# Mutating a minibinder against an actinomycete ferredoxin

Target, ferredoxin from Actinomycetes: MSMKGRVEEDLCMGHGMCAALAPGVYEVSDLGTNDMGEFVVTAGSEDAARRGARACPERAILLDEDAHVG

Starting binder, 92 residues: PFSFRAYLREFRGEIFTIARFYRRQILRLGLSPELTRVAKRAFDAALRRRLSADRLRDFRRYIREFAKEGKDPKKVRKLRIMADFLRAFLAQ

A model of the two together, with the target as the first chain:
């Protein structure tokens, strides 16, 4: 089972806290925002992904804890 | 549930890392020279564990003046969050 995530571009204000707190999961582009779009969290990085998402003041990062992939 | 106090409690151990990330962004925000200087001064003071309430109040005052221009509400929102984050350095 793979955790999936999505960055809502309209909500991302470029705070960079996701990358600050979970640099192995998230990055910010040269534009100053997280432009990752839809992504899969690497196995073993789930806790870091959750923490980085919680660090976003705008709650711009959504994680799918239970992928419904039959 | 989400709460700003719970947020700060969770990330208290990383407030210097977060402040450093914000500090690097200030030059890319396209602010006036005065607001840039005041923002840099506030973040530098926080990173040196010398942030005072007066310095934070001064930063918030410049954000309010920038907000009155009505030109960039997203930038104002970000600046206000940055200033609110600096409150964590007053609780030291």
């Amino acid at each position: 089972m793979s955790m999936k995530g999505r960055v809502e571009e309209d909500l991302c204000m470029g705070h960079g806290m996701c990358a600050a707190l979970a640099p192995g999961v998230y990055e910010v582009s040269d534009l100053g925002t997280n432009d990752m779009g839809e992504f899969v969290v690497t196995a073993g990085s789930e806790d870091a992904a959750r923490r980085g998402a919680r660090a976003c003041p705008e709650r711009a990062i959504l994680l799918d804890e239970d992928a419904h992939v039959g | 549930p989400f709460s700003f106090r719970a947020y700060l409690r969770e990330f208290r151990g990383e407030i210097f890392t977060i402040a450093r990330f914000y500090r690097r962004q200030i030059l890319r925000l396209g602010l006036s020279p005065e607001l840039t200087r005041v923002a840099k001064r506030a973040f530098d003071a926080a990173l040196r564990r010398r942030l005072s309430a007066d310095r934070l109040r001064d930063f918030r005052r410049y954000i309010r003046e920038f907000a009155k221009e009505g030109k960039d509400p997203k930038k104002v929102r970000k600046l206000r969050i940055m200033a609110d984050f600096l409150r964590a350095f007053l609780a030291q």

The site on the target combines helical residues (Met17, Ala20, Leu21, Arg54, Ala55) with loops that include Met13 to Gly16, Val28 to Gly32, and Pro57. The starting binder, our first lead, meets it with helices 1 and 4. All structures and statements about binding here come from computation rather than experiment.

## Design 1: Y22S

Q: Is Y22S predicted to enhance binding to the target?

A: No, it sharply reduces predicted binding. Tyr22, in binder helix 1, hydrogen-bonds to target His15 and lies against both His15 and Met17. The variant cannot be placed reliably, probably because serine is too short to replace the ring.

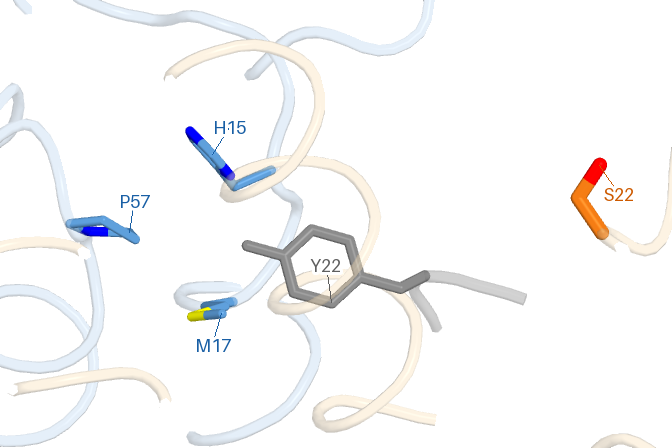
Y22S overlaid on the lead's pose, with the old side chain gray, the new one orange, and target His15, Met17 and Pro57 blue. Throughout, dashed lines are the polar contacts of just the one model drawn; a bond that most other predictions lack is treated as absent in the text.

## Design 2: E14R, F21E, K78F

Q: How do E14R, F21E and K78F change predicted affinity?

A: They lower it greatly. In the current lead, binder Glu14 pairs with target Arg51, Phe21 rests on target Ala20, and Lys78 hydrogen-bonds to the target backbone at Met13 and Gly14. No dependable pose emerges. Charge repulsion, an acid on a nonpolar patch and lost hydrogen bonds could each contribute.

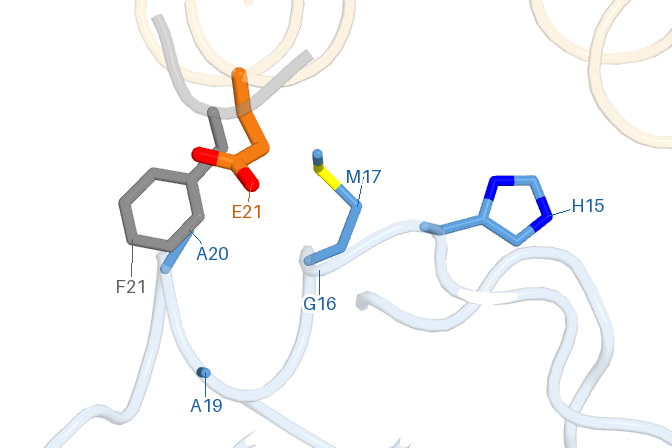
F21E beside target Gly16, Ala19 and Ala20.

## Design 3: E14D, Y22F, I81V

Q: With E14D, Y22F and I81V, does the binder hold on any differently?

A: Yes, its predicted hold weakens. Binder Asp14 keeps the salt bridge, but Phe22, lacking a hydroxyl, loses target His15, and the smaller Val81 in helix 4 loses target Pro57. Binder Gln25 also gives up its hydrogen bonds. No single mutation can be blamed.

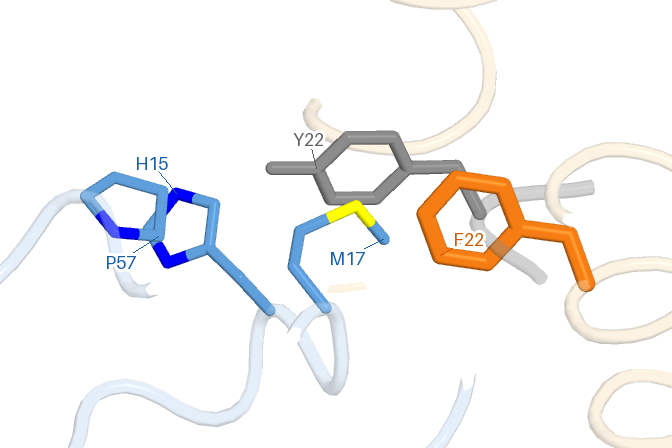
Y22F with target His15, Met17 and Pro57.

## Design 4: F21A, K74Y, R77K

Q: Do F21A, K74Y and R77K enhance binding?

A: No, they are predicted to reduce it. Binder Ala21 still touches target Ala20, but in helix 4, Tyr74 leaves target Met13 and Lys77 lacks arginine's salt bridge to target Glu58. The binder shifts, perhaps because these supports are gone.

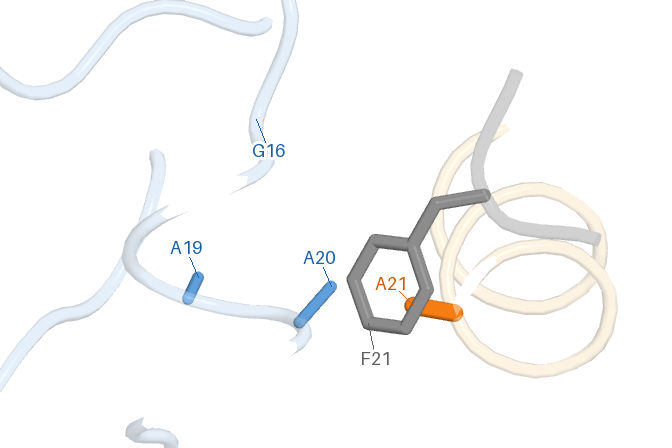
F21A near target Gly16, Ala19 and Ala20.

## Design 5: E10S, R28G, F85Y

Q: How do E10S, R28G and F85Y change predicted affinity?

A: They leave it about the same, and are not kept. Binder Ser10 loses the salt bridge to target Arg54, position 28 stays marginal, and Tyr85 reaches target Met17 as the pose moves. Gains may offset losses, or the bridge may be worth little.

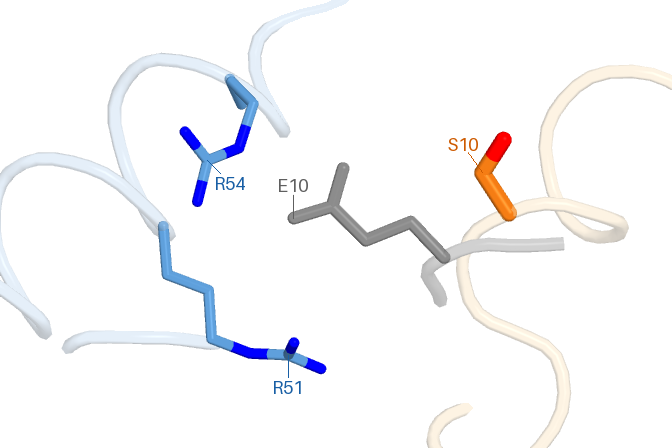
E10S opposite target Arg51 and Arg54.

## Design 6: Y7L, F11Y, Q25T

Q: If we swap in Y7L, F11Y and Q25T, does the hold change?

A: Yes, it is predicted to be far weaker. Along the lead's helix 1, Tyr7 hydrogen-bonds to the backbone of target Ala55, Phe11 nestles between the target's helices, and Gln25 bonds to the backbone of target Gly14 and His15. The variant's placement is uncertain, and the three effects cannot be separated.

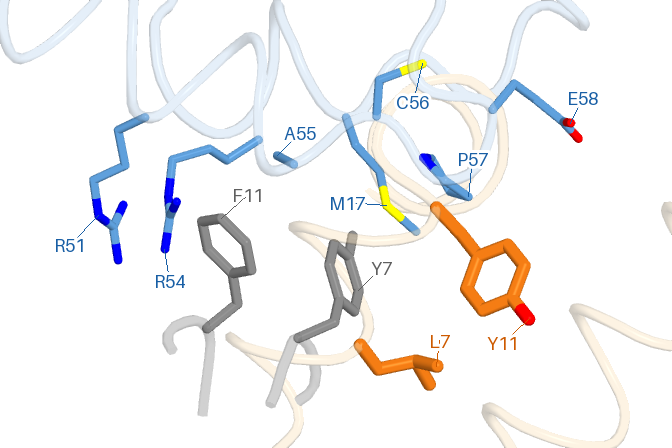
F11Y and Y7L overlaid on the lead's pose near target Arg51, Arg54, Ala55 and Pro57.

## Design 7: R28T

Q: Does R28T enhance binding?

A: No, predicted binding is essentially unaltered, so the lead stays. Binder Arg28 only grazes target Gly32, and threonine makes no lasting contact. In this pose, the position seems to contribute little.

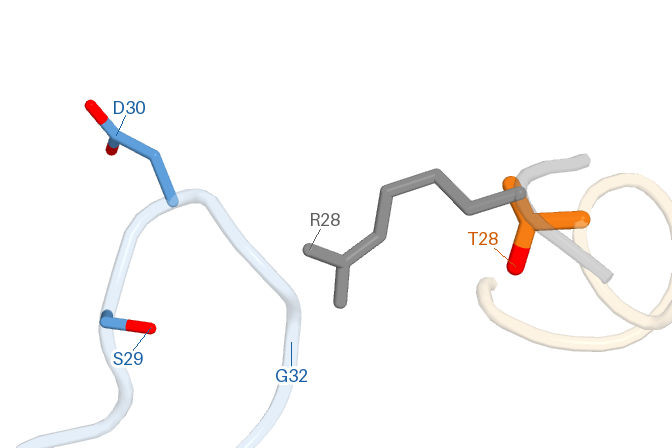
R28T near target Ser29, Asp30 and Gly32.

## Design 8: F21R, Y22F, K78L

Q: How do F21R, Y22F and K78L change affinity?

A: They are expected to lower it greatly. Arginine brings charge toward nonpolar target Ala20, while the other mutations remove groups that hydrogen-bond to the target's Met13 to His15 loop. Without a trustworthy pose, these remain possible causes.

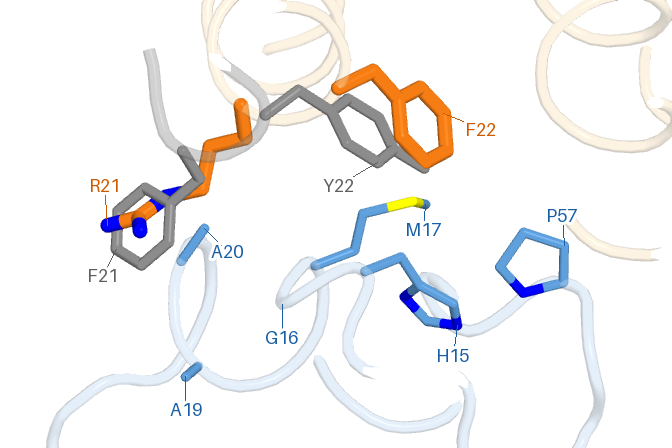
F21R and Y22F with target His15, Met17 and Ala20.

## Design 9: E14A, Q25F, K74W

Q: Do E14A, Q25F and K74W alter the binder's hold?

A: Yes, its predicted hold falls steeply. Alanine cannot pair with target Arg51, and bulky rings replace flexible polar side chains beside the target's Met13 to His15 loop. Lost bonds or crowding may explain why no clear pose is found.

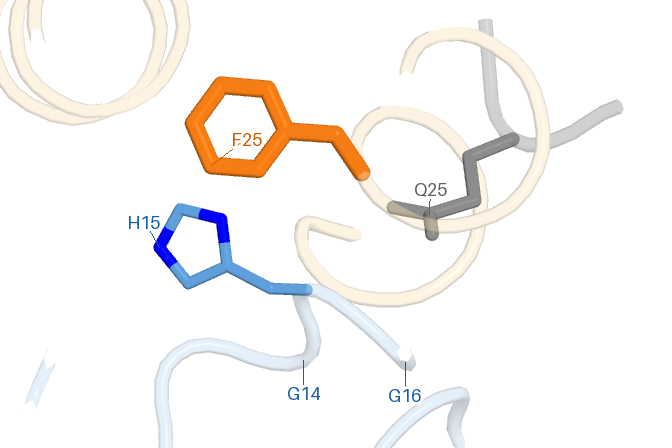
Q25F overlaid on the lead's pose beside target Gly14, His15 and Gly16.

## Design 10: K78A

Q: Does K78A enhance binding?

A: Yes, it enhances predicted binding, and this design becomes the current lead. Alanine in helix 4 gives up lysine's hydrogen bonds to target Met13 and Gly14 and merely brushes target Gly32. The binder resettles: Phe2 meets target His15, Tyr7 meets target Pro57 and Phe21 meets target Gly16, while Glu10 loses its salt bridge to target Arg54.

A small side chain may permit a better overall fit. The larger phenylalanine and leucine came only with other mutations, so they do not test that idea cleanly.

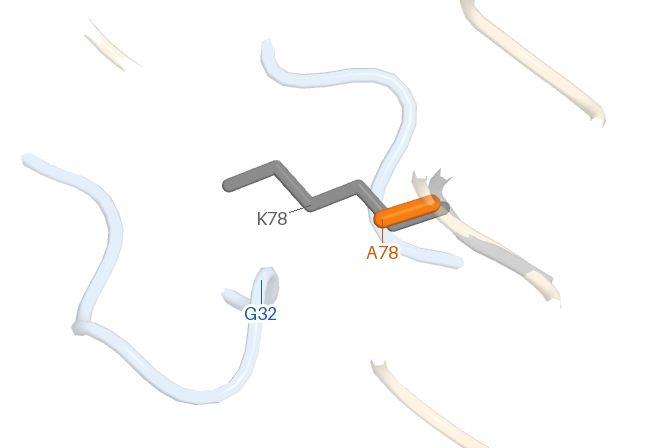
K78A near target Gly32, with the old binder overlaid on the new pose.

## Design 11: F11Y

Q: How does F11Y change predicted affinity?

A: It raises it, and joins K78A in the current lead. Either ring sits against target Leu21 and Ala55, so the contacts do not explain the gain. The same mutation appears in design 6, but there it has two companions and a different background.

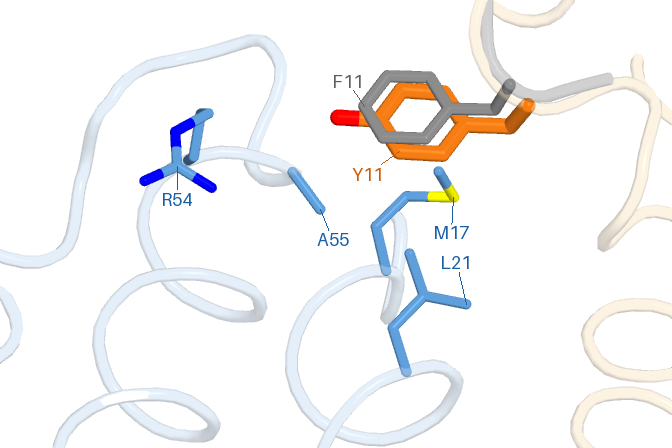
F11Y among target Met17, Leu21, Arg54 and Ala55.

## Design 12: L29R

Q: If we swap in L29R, does the binder hold on differently?

A: Yes, it is predicted to lose much of its hold. Binder Leu29, in helix 1, lightly touches target Asp30, Leu31 and Gly32. The variant has no reliable placement, suggesting that a long, charged side chain fits poorly here despite the nearby acid.

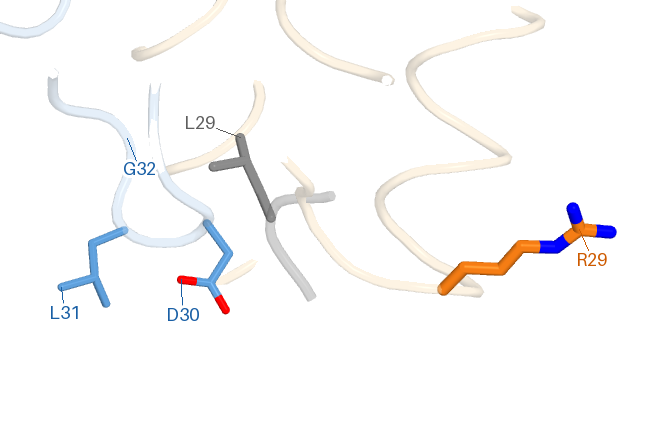
L29R overlaid on the lead's pose beside target Asp30, Leu31 and Gly32.

## Design 13: T17S, I18V, I81Q

Q: Do T17S, I18V and I81Q enhance binding?

A: No, they reduce modelled binding. Binder Ser17 loses a faint contact with target Ala20, while Val18 stays on target Met17. Binder Gln81 gains hydrogen bonds to the backbone of target Met13 and His15 but no longer packs against Met13. The new bonds may not repay the loss of nonpolar surface across these mutations.

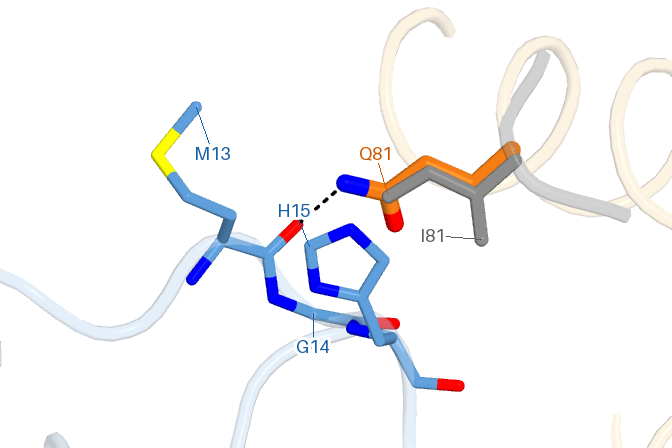
I81Q with target Met13, Gly14 and His15.

## Design 14: Y7H

Q: How does Y7H change affinity?

A: It is predicted to lower it. Binder His7 keeps the hydrogen bond to target Ala55 and the contact with target Pro57, but loses packing against target Met17 and Ala55. Tyrosine's larger ring apparently matters beyond its hydrogen bond.

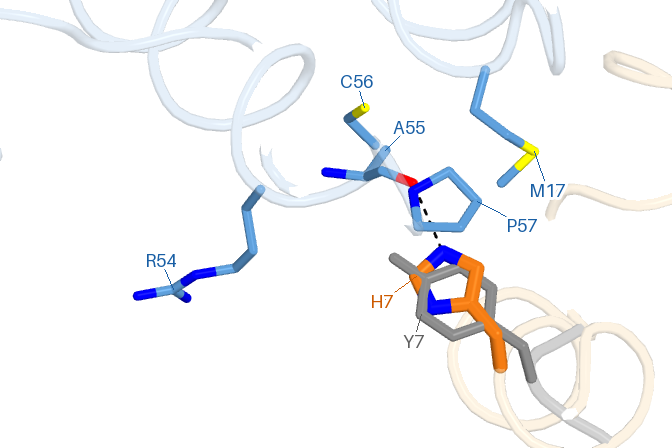
Y7H with target Met17, Ala55 and Pro57.

## Design 15: R28Y

Q: Does swapping in R28Y change the hold?

A: Yes, the computed hold is far weaker. In the current lead, binder Arg28 hydrogen-bonds to the backbone of target Val28, and the variant yields no convincing pose. Glycine and threonine are tolerated in the starting design, so tyrosine's bulk or arginine's role in the newer pose may be responsible.

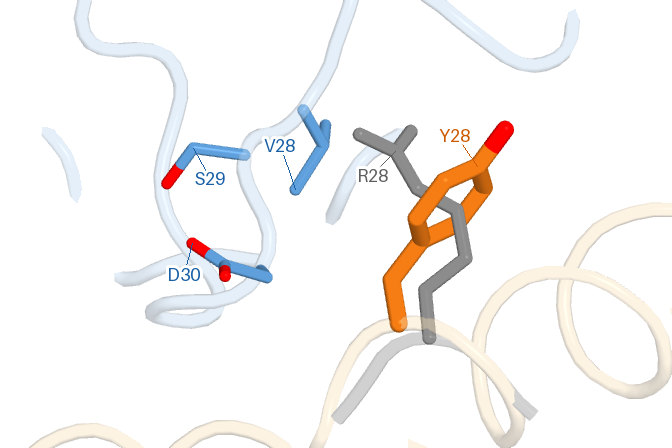
R28Y overlaid on the lead's pose near target Val28, Ser29 and Asp30.

## Design 16: A6P, D54G, A88G

Q: Do A6P, D54G and A88G enhance binding?

A: Yes, predicted binding improves, and all three enter the current lead. They lie in binder helices 1, 3 and 4 respectively, and none steadily touches the target before or after. Elsewhere, binder Arg28 gains a salt bridge to target Asp30, and Leu29 settles against target Leu31. Proline and glycine alter backbone preferences, so the effect may be indirect, and no one mutation can be credited.

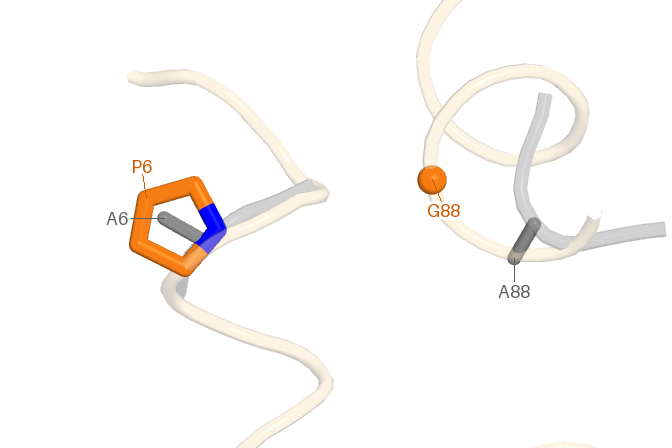
A6P and A88G, with no target residue close enough to draw.

## Design 17: Y11H, D58R, R60A

Q: How do Y11H, D58R and R60A change predicted affinity?

A: They lower it. In the current lead, binder Tyr11 covers target Leu21 and Ala55 and hydrogen-bonds to the backbone of target Arg54, whereas histidine only skims Leu21. Binder positions 58 and 60, in helix 3, make no stable target contact. Y11H is therefore a plausible cause, though it is not tested alone.

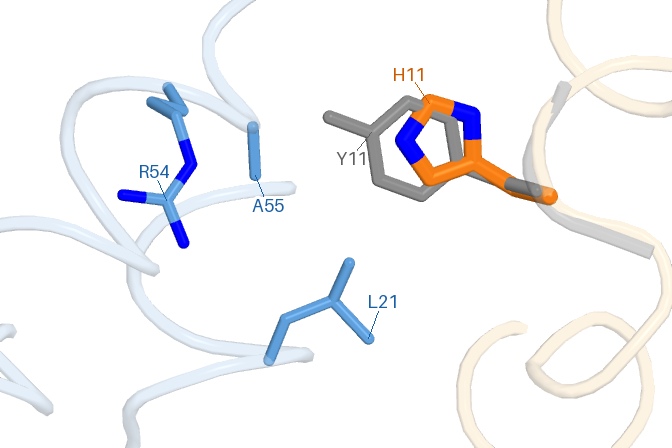
Y11H with target Leu21, Arg54 and Ala55.

## The final design and what the target wants

Design 16 is the best overall, with far better predicted binding than the start. It carries A6P, F11Y, D54G, K78A and A88G.

Final binder: PFSFRPYLREYRGEIFTIARFYRRQILRLGLSPELTRVAKRAFDAALRRRLSAGRLRDFRRYIREFAKEGKDPKKVRALRIMADFLRGFLAQ

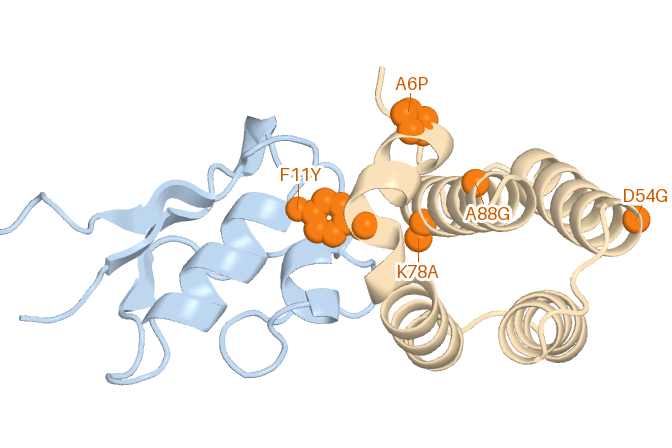
The final complex, with the target pale blue, the binder pale orange, and side chains that differ from the start as orange spheres.

The predictions favor a largely aromatic face on binder helix 1. Tyrosines at 7, 11 and 22 pack around target Met17, Leu21 and Ala55 while hydrogen-bonding to the target backbone. Binder Phe2, Phe4, Ile18 and Phe21 extend the nonpolar cover. Farther along, binder Gln25 and Arg28 supply polar contacts to the target's Val28 to Asp30 stretch, and Leu29 meets target Leu31.

On binder helix 4, they favor a small residue at 78, with Ile81 retained against target His15, Arg77 against target Met13 and Lys74 against target Leu31. They disfavor serine at binder position 22, histidine at 7, tyrosine at 28 and arginine at 29. Charge at 21 and replacement of Gln25 also look risky, although that evidence comes only from combined mutations.